The starting design is a 112-residue nanobody set against a bacterial VOC domain-containing protein. The structures and binding changes described here all come from computation, with nothing measured at the bench.

Target: MQIRHVIIKVDDQDKALAFYTSVLGFRKSQDRPGRVRWLTVASPRGPKGVELVLESNAHAPARASQKALYDAVFPAAILSTKDIAAEYQRLKGLGVKFRGKPKKMGSSTFVFFDDTCGNYIVLLQSEP

Starting nanobody: EVQLVESGGGLVQAGGSLRLSCVASGITYSSPWMAWYRQPPGNERDWVATIWGGSPEYADSVKGRFTVSRDNAKNTLYLQMNSLEPEDTATYYCWDVQRDIWGQGTLVTVSS

Predicted structure:
């Protein structure tokens, strides 16, 4: 078995698509309309064959769970970069809200940001 | 208001041990992501240890000598420091990563 699709709950799929593509730099991969819209994005930087599913939080349990995790600052995902200082400045210049500045923790440097879709995301540099 | 208070620092001879505590107050839930940092005199804060996801992680310089643990019932984070060396002299801080709050620090001085 392989990891192919990972689900992130979002409050508005059109807003989430715009954020994950135009702001984060992901590419739209699949977009199948219907009662349940199948919307995925992939990173041009890989890994190959792995996609994020931007899934609506329309169900009451999904909304309640997402809000509880957001309010407690549990990250919904960890996204990696090779240059967190450059990525932080780029995203900050695009209006992304961060929780403080990047901080070193062991061999890693990280910072939290708000994806505007009901989630906190960790931006991680795992290499010096 | 959430506050972190470190304690247990002091003067100790090389080869000795100390146990640091970090007590969190004003919280309604324990942060799962906590860390210890230290600031040697005249230097930047350096990472010492992290606890998250059930596995602690340590800086290479303290691995095997220091142990991080926690007691969620007391909202307390611990750092057990064994086989202390003069290079371990620093002010030690705990950090609640999710709330982005730091304690005031506790001074550890290791004499030769």
């Amino acid at each position: 078995m392989q990891i192919r699709h990972v689900i992130i709950k979002v409050d508005d799929q059109d807003k989430a698509l715009a954020f994950y593509t135009s702001v984060l730099g992901f590419r739209k991969s699949q977009d199948r309309p219907g009662r349940v819209r199948w919307l995925t994005v992939a990173s041009p930087r890989g890994p190959k064959g792995v996609e994020l599913v931007l899934e609506s939080n329309a169900h009451a349990p999904a909304r309640a769970s997402q809000k509880a995790l957001y309010d407690a600052v549990f990250p919904a995902a960890i996204l990696s970069t090779k240059d967190i200082a450059a990525e932080y400045q780029r995203l900050k210049g695009l209006g992304v809200k961060f929780r403080g500045k990047p901080k070193k923790m062991g061999s890693s440097t990280f910072v939290f940001f708000d994806d505007t879709c009901g989630n906190y995301i960790v931006l991680l540099q795992s290499e010096p | 208001e959430v506050q972190l208070v470190e304690s247990g620092g002091g003067l100790v001879q090389a080869g000795g041990s100390l146990r640091l505590s970090c007590v969190a107050s004003g919280i309604t839930y324990s942060s799962p992501w906590m860390a210890w940092y230290r600031q040697p005199p005249g230097n930047e804060r350096d990472w010492v240890a992290t606890i998250w996801g059930g596995s602690p992680e340590y800086a290479d310089s303290v691995k095997g000598r220091f142990t991080v643990s926690r007691d969620n019932a007391k909202n307390t984070l611990y750092l057990q420091m064994n086989s202390l060396e003069p290079e371990d002299t620093a002010t030690y801080y705990c950090w609640d990563v999710q709330r982005d709050i730091w304690g005031q620090g506790t001074l550890v001085t290791v004499s030769s």

Numbering runs sequentially along each chain, without an antibody scheme. The nanobody's CDR1 meets the target at Ala72 and Phe74, and its Trp33 rests on target Phe112 and Val122. CDR3 lies across the target's strand residues Lys103, Met105 and Phe110 and reaches Val73 and Arg99. From CDR2 and the framework, Thr50 and Trp47 also cover target Met105, while Tyr37 hydrogen-bonds to the backbone of target Lys104.

The first step is Y29T in CDR1, and the variant is predicted to bind more weakly. Tyr29 leans on target Ala72 and hydrogen-bonds to its backbone. Threonine may be too short to do the same, and the variant cannot be placed reliably on the target.

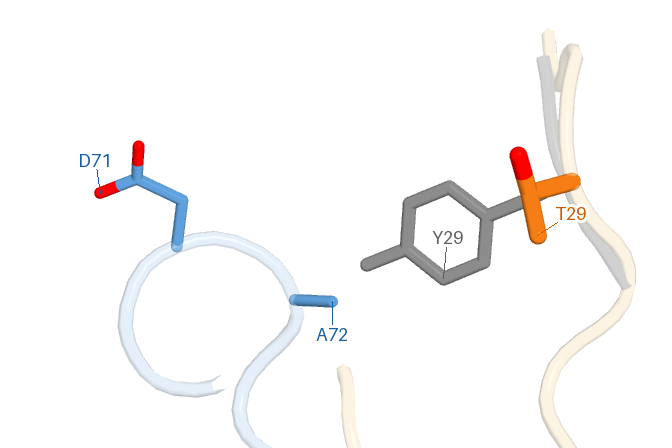
Y29T, laid onto the earlier pose near target Asp71 and Ala72, with the old side chain gray, the new one orange and target residues blue. Here and below, any dashes link polar atoms that lie close in one sampled model; the discussion ignores those that don't recur across predictions.

W95R, in CDR3, also weakens predicted binding. Trp95 spreads its rings over target Lys103, Met105 and Phe110. The arginine variant's position is uncertain, but a positive charge seems ill suited to a greasy patch bordered by lysine.

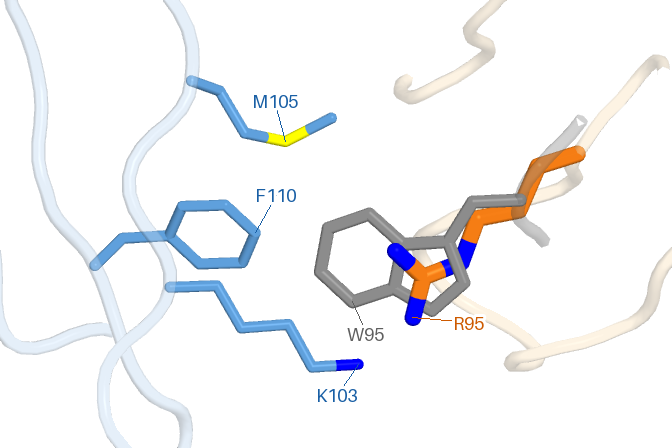
W95R with target Lys103, Met105 and Phe110.

Y29N and Q98D come together, and the result is expected to bind more weakly. Tyr29 and CDR3's Gln98 hydrogen-bond to the target backbone at Ala72 and Val73, respectively. Both replacements are shorter, and aspartate normally cannot donate a hydrogen bond. No dependable pose emerges, and either swap could be responsible.

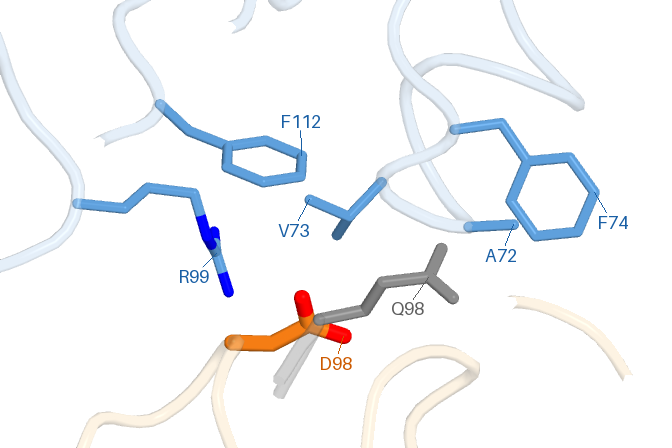
Q98D among target Ala72, Val73, Phe74, Arg99 and Phe112.

With P32I in CDR1, the nanobody is predicted to bind more tightly. Isoleucine sits against target Phe74 as proline did, and its branched hydrocarbon may fit the ring better. Tyr29 loses its hydrogen bond to target Ala72, yet this becomes the best design so far.

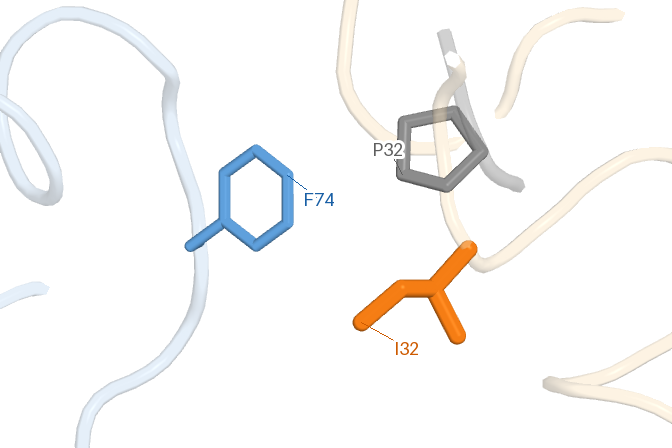
P32I beside target Phe74.

Y29T returns on this new background and leaves predicted binding about the same. Tyrosine touches target Ala72 and Phe74, while threonine keeps only Phe74. With its hydrogen bond already gone, the tyrosine perhaps has less to lose than before. The swap is not kept.

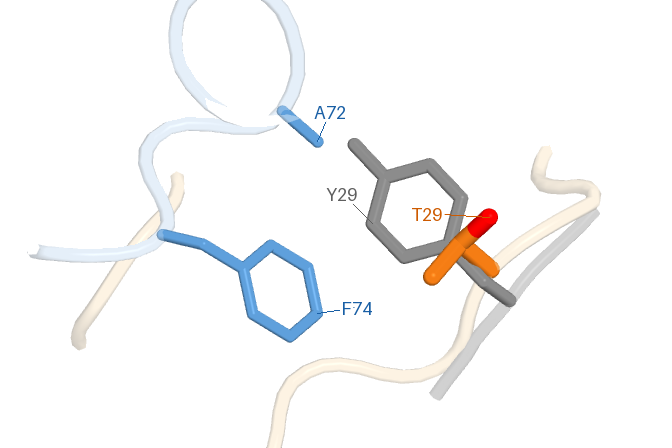
Y29T near target Ala72 and Phe74.

Pairing I32Y with E57S gives a design predicted to bind far more weakly. Ile32 lies against target Phe74, and CDR2's Glu57 only grazes target Ser107. Tyrosine might crowd Phe74, but with the complex uncertain and neither swap tested alone, the cause stays open.

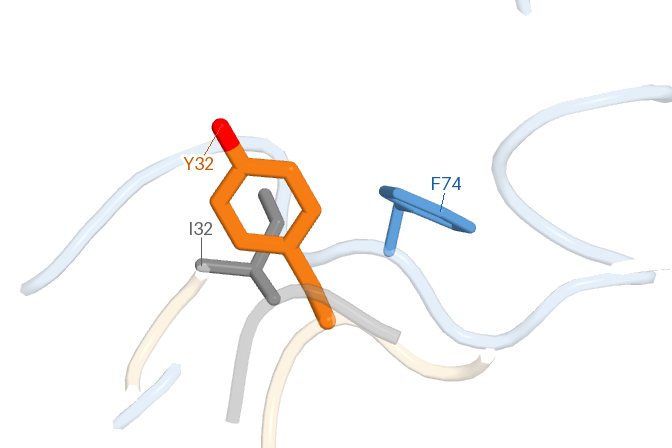
I32Y beside target Phe74.

Y29R is modelled as binding more weakly. It trades the ring resting on target Ala72 and Phe74 for a flexible, charged chain, and no clear placement results. These nonpolar neighbors probably offer little to a charge.

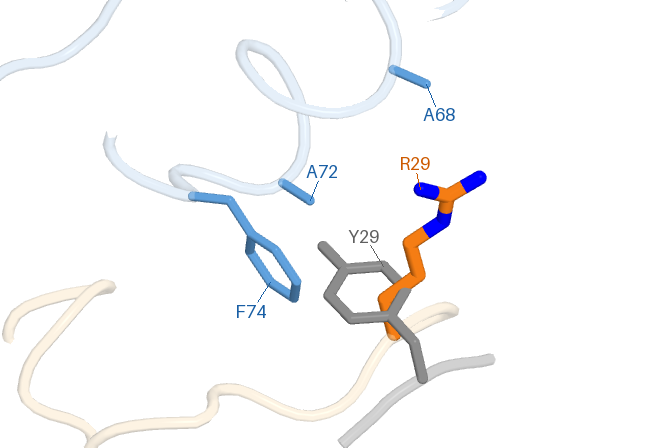
Y29R near target Ala68, Ala72 and Phe74.

After D100N in CDR3, predicted binding is much weaker. Asp100 forms a salt bridge with target Lys103. Asparagine has nearly the same shape without the charge, so the attraction likely matters, although the variant's own pose is unreliable.

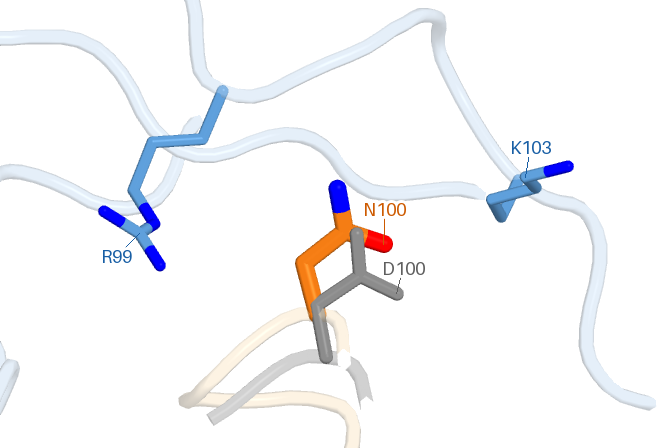
D100N with target Arg99 and Lys103.

V97N, also in CDR3, is likewise expected to bind far more weakly. Val97 nestles against target Phe110, whereas the asparagine variant finds no convincing position. Burying an amide there would plausibly cost it contact with water and give little back.

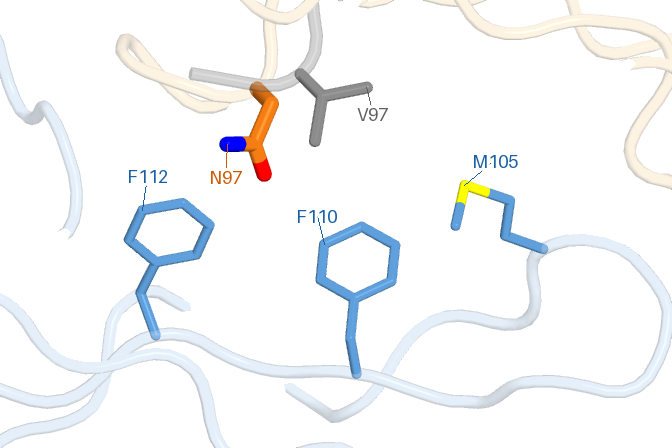
V97N among target Met105, Phe110 and Phe112.

The next step combines Y29T with R99L, and the pair is predicted to bind more tightly. Thr29 makes no consistent contact where tyrosine touched target Ala72 and Phe74. In CDR3, the nanobody's Arg99 only skims the target's Arg99, while Leu99 hydrogen-bonds to that residue through its backbone. Removing a positive charge near another may help. Y29T alone made little difference on this background, which points toward R99L, though it is never tested alone. Both swaps carry forward.

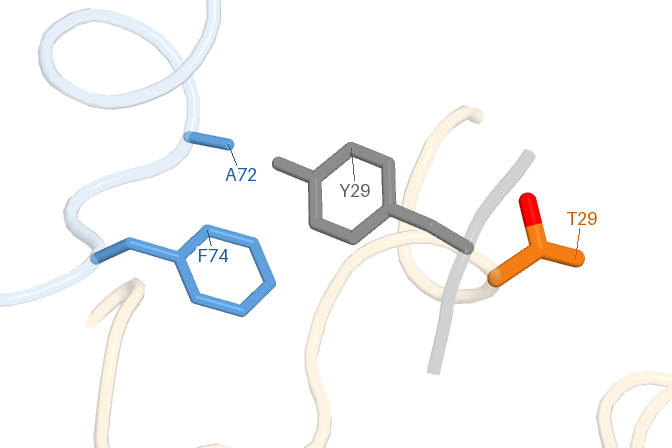
Y29T near target Ala72 and Phe74.

S55F in CDR2 brings no real change in predicted binding. Neither serine nor phenylalanine holds a contact with the target, so the added ring seems to have nothing to cover. Nanobody Tyr37 loses its hydrogen bond to target Lys104 without evident cost, and Ser55 stays.

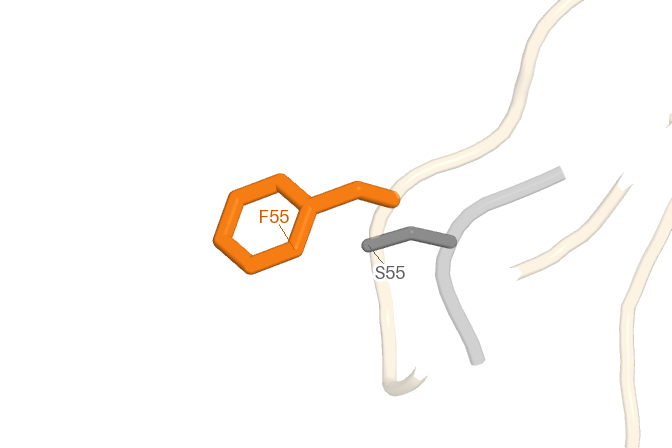
S55F, with no target residue close enough to be drawn.

L99Y is predicted to bind far more weakly. Leu99's hydrogen bond to target Arg99 uses backbone atoms that tyrosine also has, so that contact does not explain the drop. The variant has no trustworthy pose, and its stiff ring may disturb CDR3.

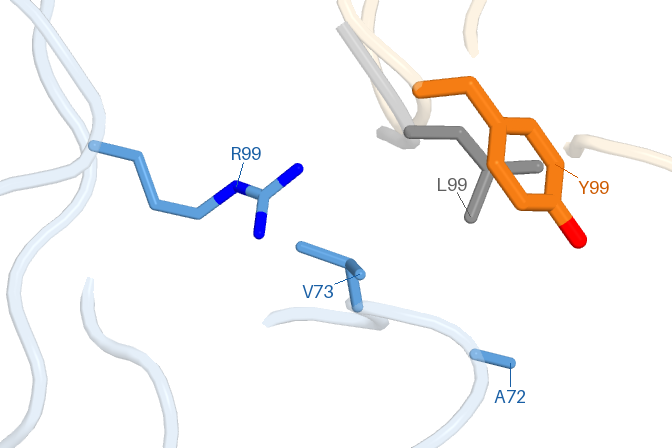
L99Y near target Ala72, Val73 and Arg99.

With D100E, computed binding again becomes much weaker. In the best design so far, Asp100 only brushes target Arg99, and the glutamate variant cannot be positioned with confidence. That light contact explains little. Since asparagine also fared badly, both charge and length may matter here.

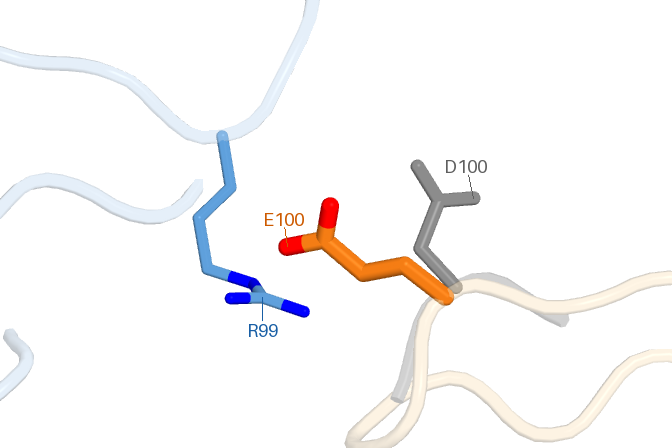
D100E, laid onto the earlier pose near target Arg99.

S30P in CDR1 is predicted to bind more tightly and is carried forward. Serine lightly touches target Ala72 and Phe74, and proline just reaches Phe74. Next door, however, nanobody Thr29 now settles against both. Proline restricts the backbone, so it may help by holding the loop in a useful shape.

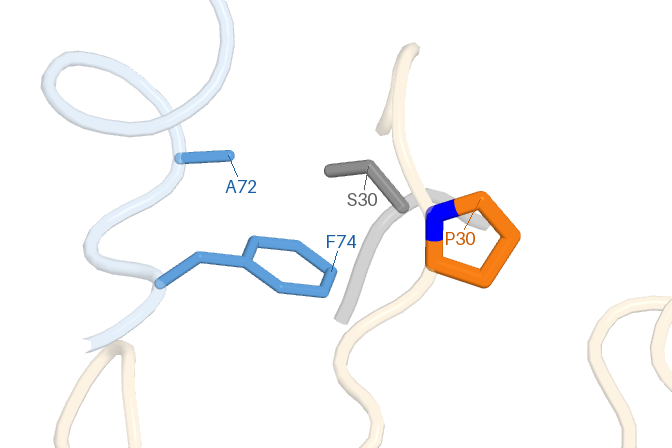
S30P near target Ala72 and Phe74.

Q98T makes for far weaker predicted binding. Gln98 now hydrogen-bonds to the target backbone at Ala72 and Val73, leans on Val73, and uses its own backbone to bond with target Arg99. The variant's placement is unclear, but threonine is probably too short to span this gap.

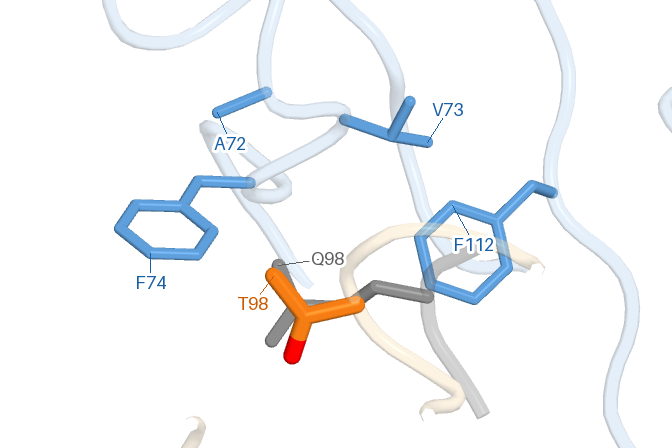
Q98T among target Ala72, Val73, Phe74 and Phe112.

The S31N variant, in CDR1, is expected to bind much more weakly. Serine grazes target Phe74, and asparagine grazes Ala72 too, but the larger changes lie elsewhere. Nanobody Trp33 leaves target Met105 and gains Pro75 and Ile78, while Trp52 picks up target Leu124. Nanobody Thr29 loses its contact with target Ala72, and Gln98 loses its hydrogen bond there. The bigger side chain seems to shift the interface, and the new contacts do not compensate.

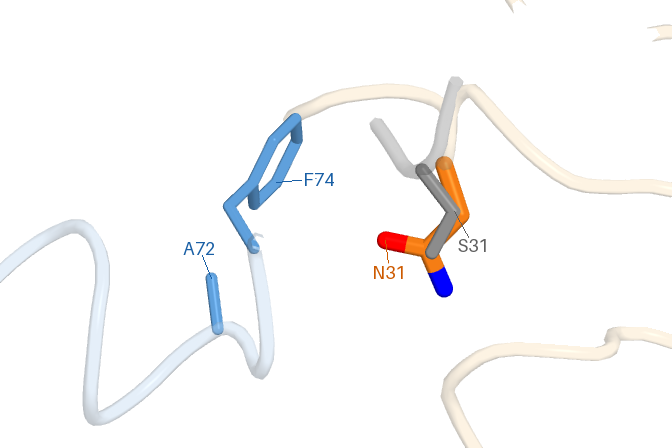
S31N near target Ala72 and Phe74.

L99D, too, is modelled as binding far more weakly. Leu99 sits at the fringe of target Ala72, Val73 and Arg99. An acid might seem a natural partner for that arginine, yet no reliable complex appears. Of the residues tried here, the uncharged, aliphatic leucine seems to suit CDR3 best, for reasons its faint contacts leave unclear.

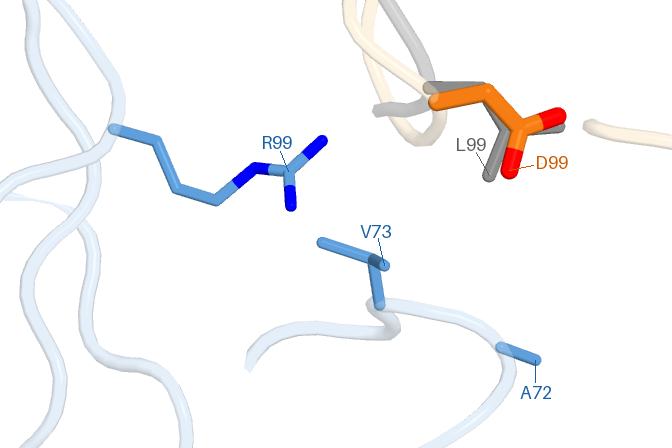
L99D near target Ala72, Val73 and Arg99.

For S31L, the prediction is much weaker binding. Ser31 makes only glancing contact with target Phe74, and the leucine variant's pose is uncertain. A polar and a nonpolar replacement have both done poorly, suggesting that this position needs to stay small.

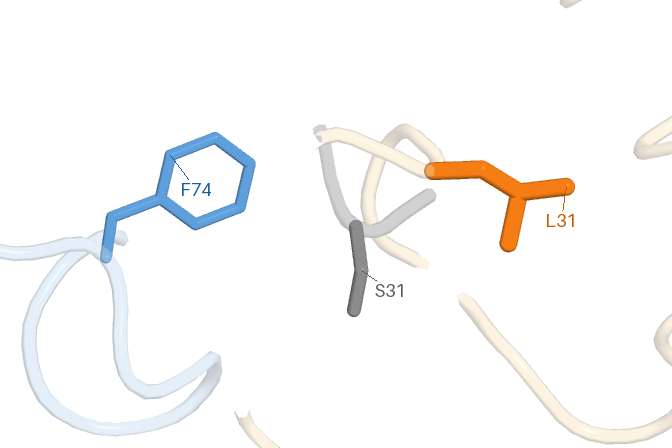
S31L, laid onto the earlier pose near target Phe74.

The best design overall carries Y29T, S30P, P32I and R99L. It is predicted to bind far more tightly than the start, with moderate confidence in the modelled interface.

Final nanobody: EVQLVESGGGLVQAGGSLRLSCVASGITTPSIWMAWYRQPPGNERDWVATIWGGSPEYADSVKGRFTVSRDNAKNTLYLQMNSLEPEDTATYYCWDVQLDIWGQGTLVTVSS

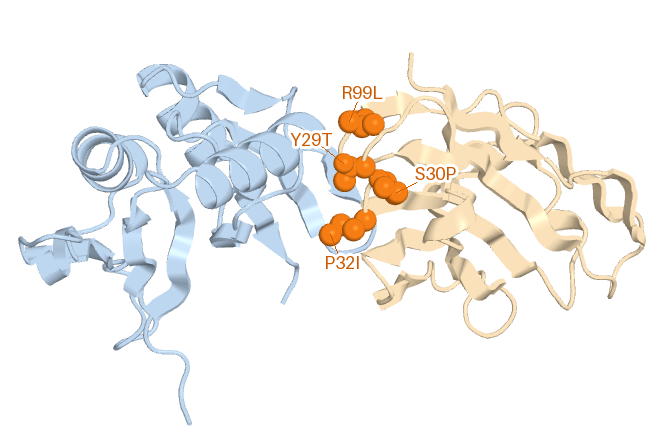
The final complex, with the target pale blue, the nanobody pale orange and side chains that differ from the start as orange spheres.

Against this target, the predictions favor nonpolar cover for the strand face around Met105, Phe110 and Phe112. The nanobody supplies it with Trp95 and Val97, where charged or polar replacements weaken predicted binding. Trp33, Trp47 and Thr50 add to that cover, Trp52 rests on target Pro75 and Ile78, and Glu57 hydrogen-bonds to target Ser107, though none of these is tested on its own.

Around target Ala72 and Phe74, the favored CDR1 has isoleucine at 32, proline at 30 and a small serine at 31. Threonine serves at 29 once Ile32 is present. In CDR3, the predictions favor glutamine at 98 to reach the target backbone, leucine at 99, and aspartate at 100, which pairs with target Lys103 in the final model. They argue against arginine at 29 or 95, bulk at 31, a shorter side chain at 98, tyrosine or aspartate at 99, and even conservative swaps at 100.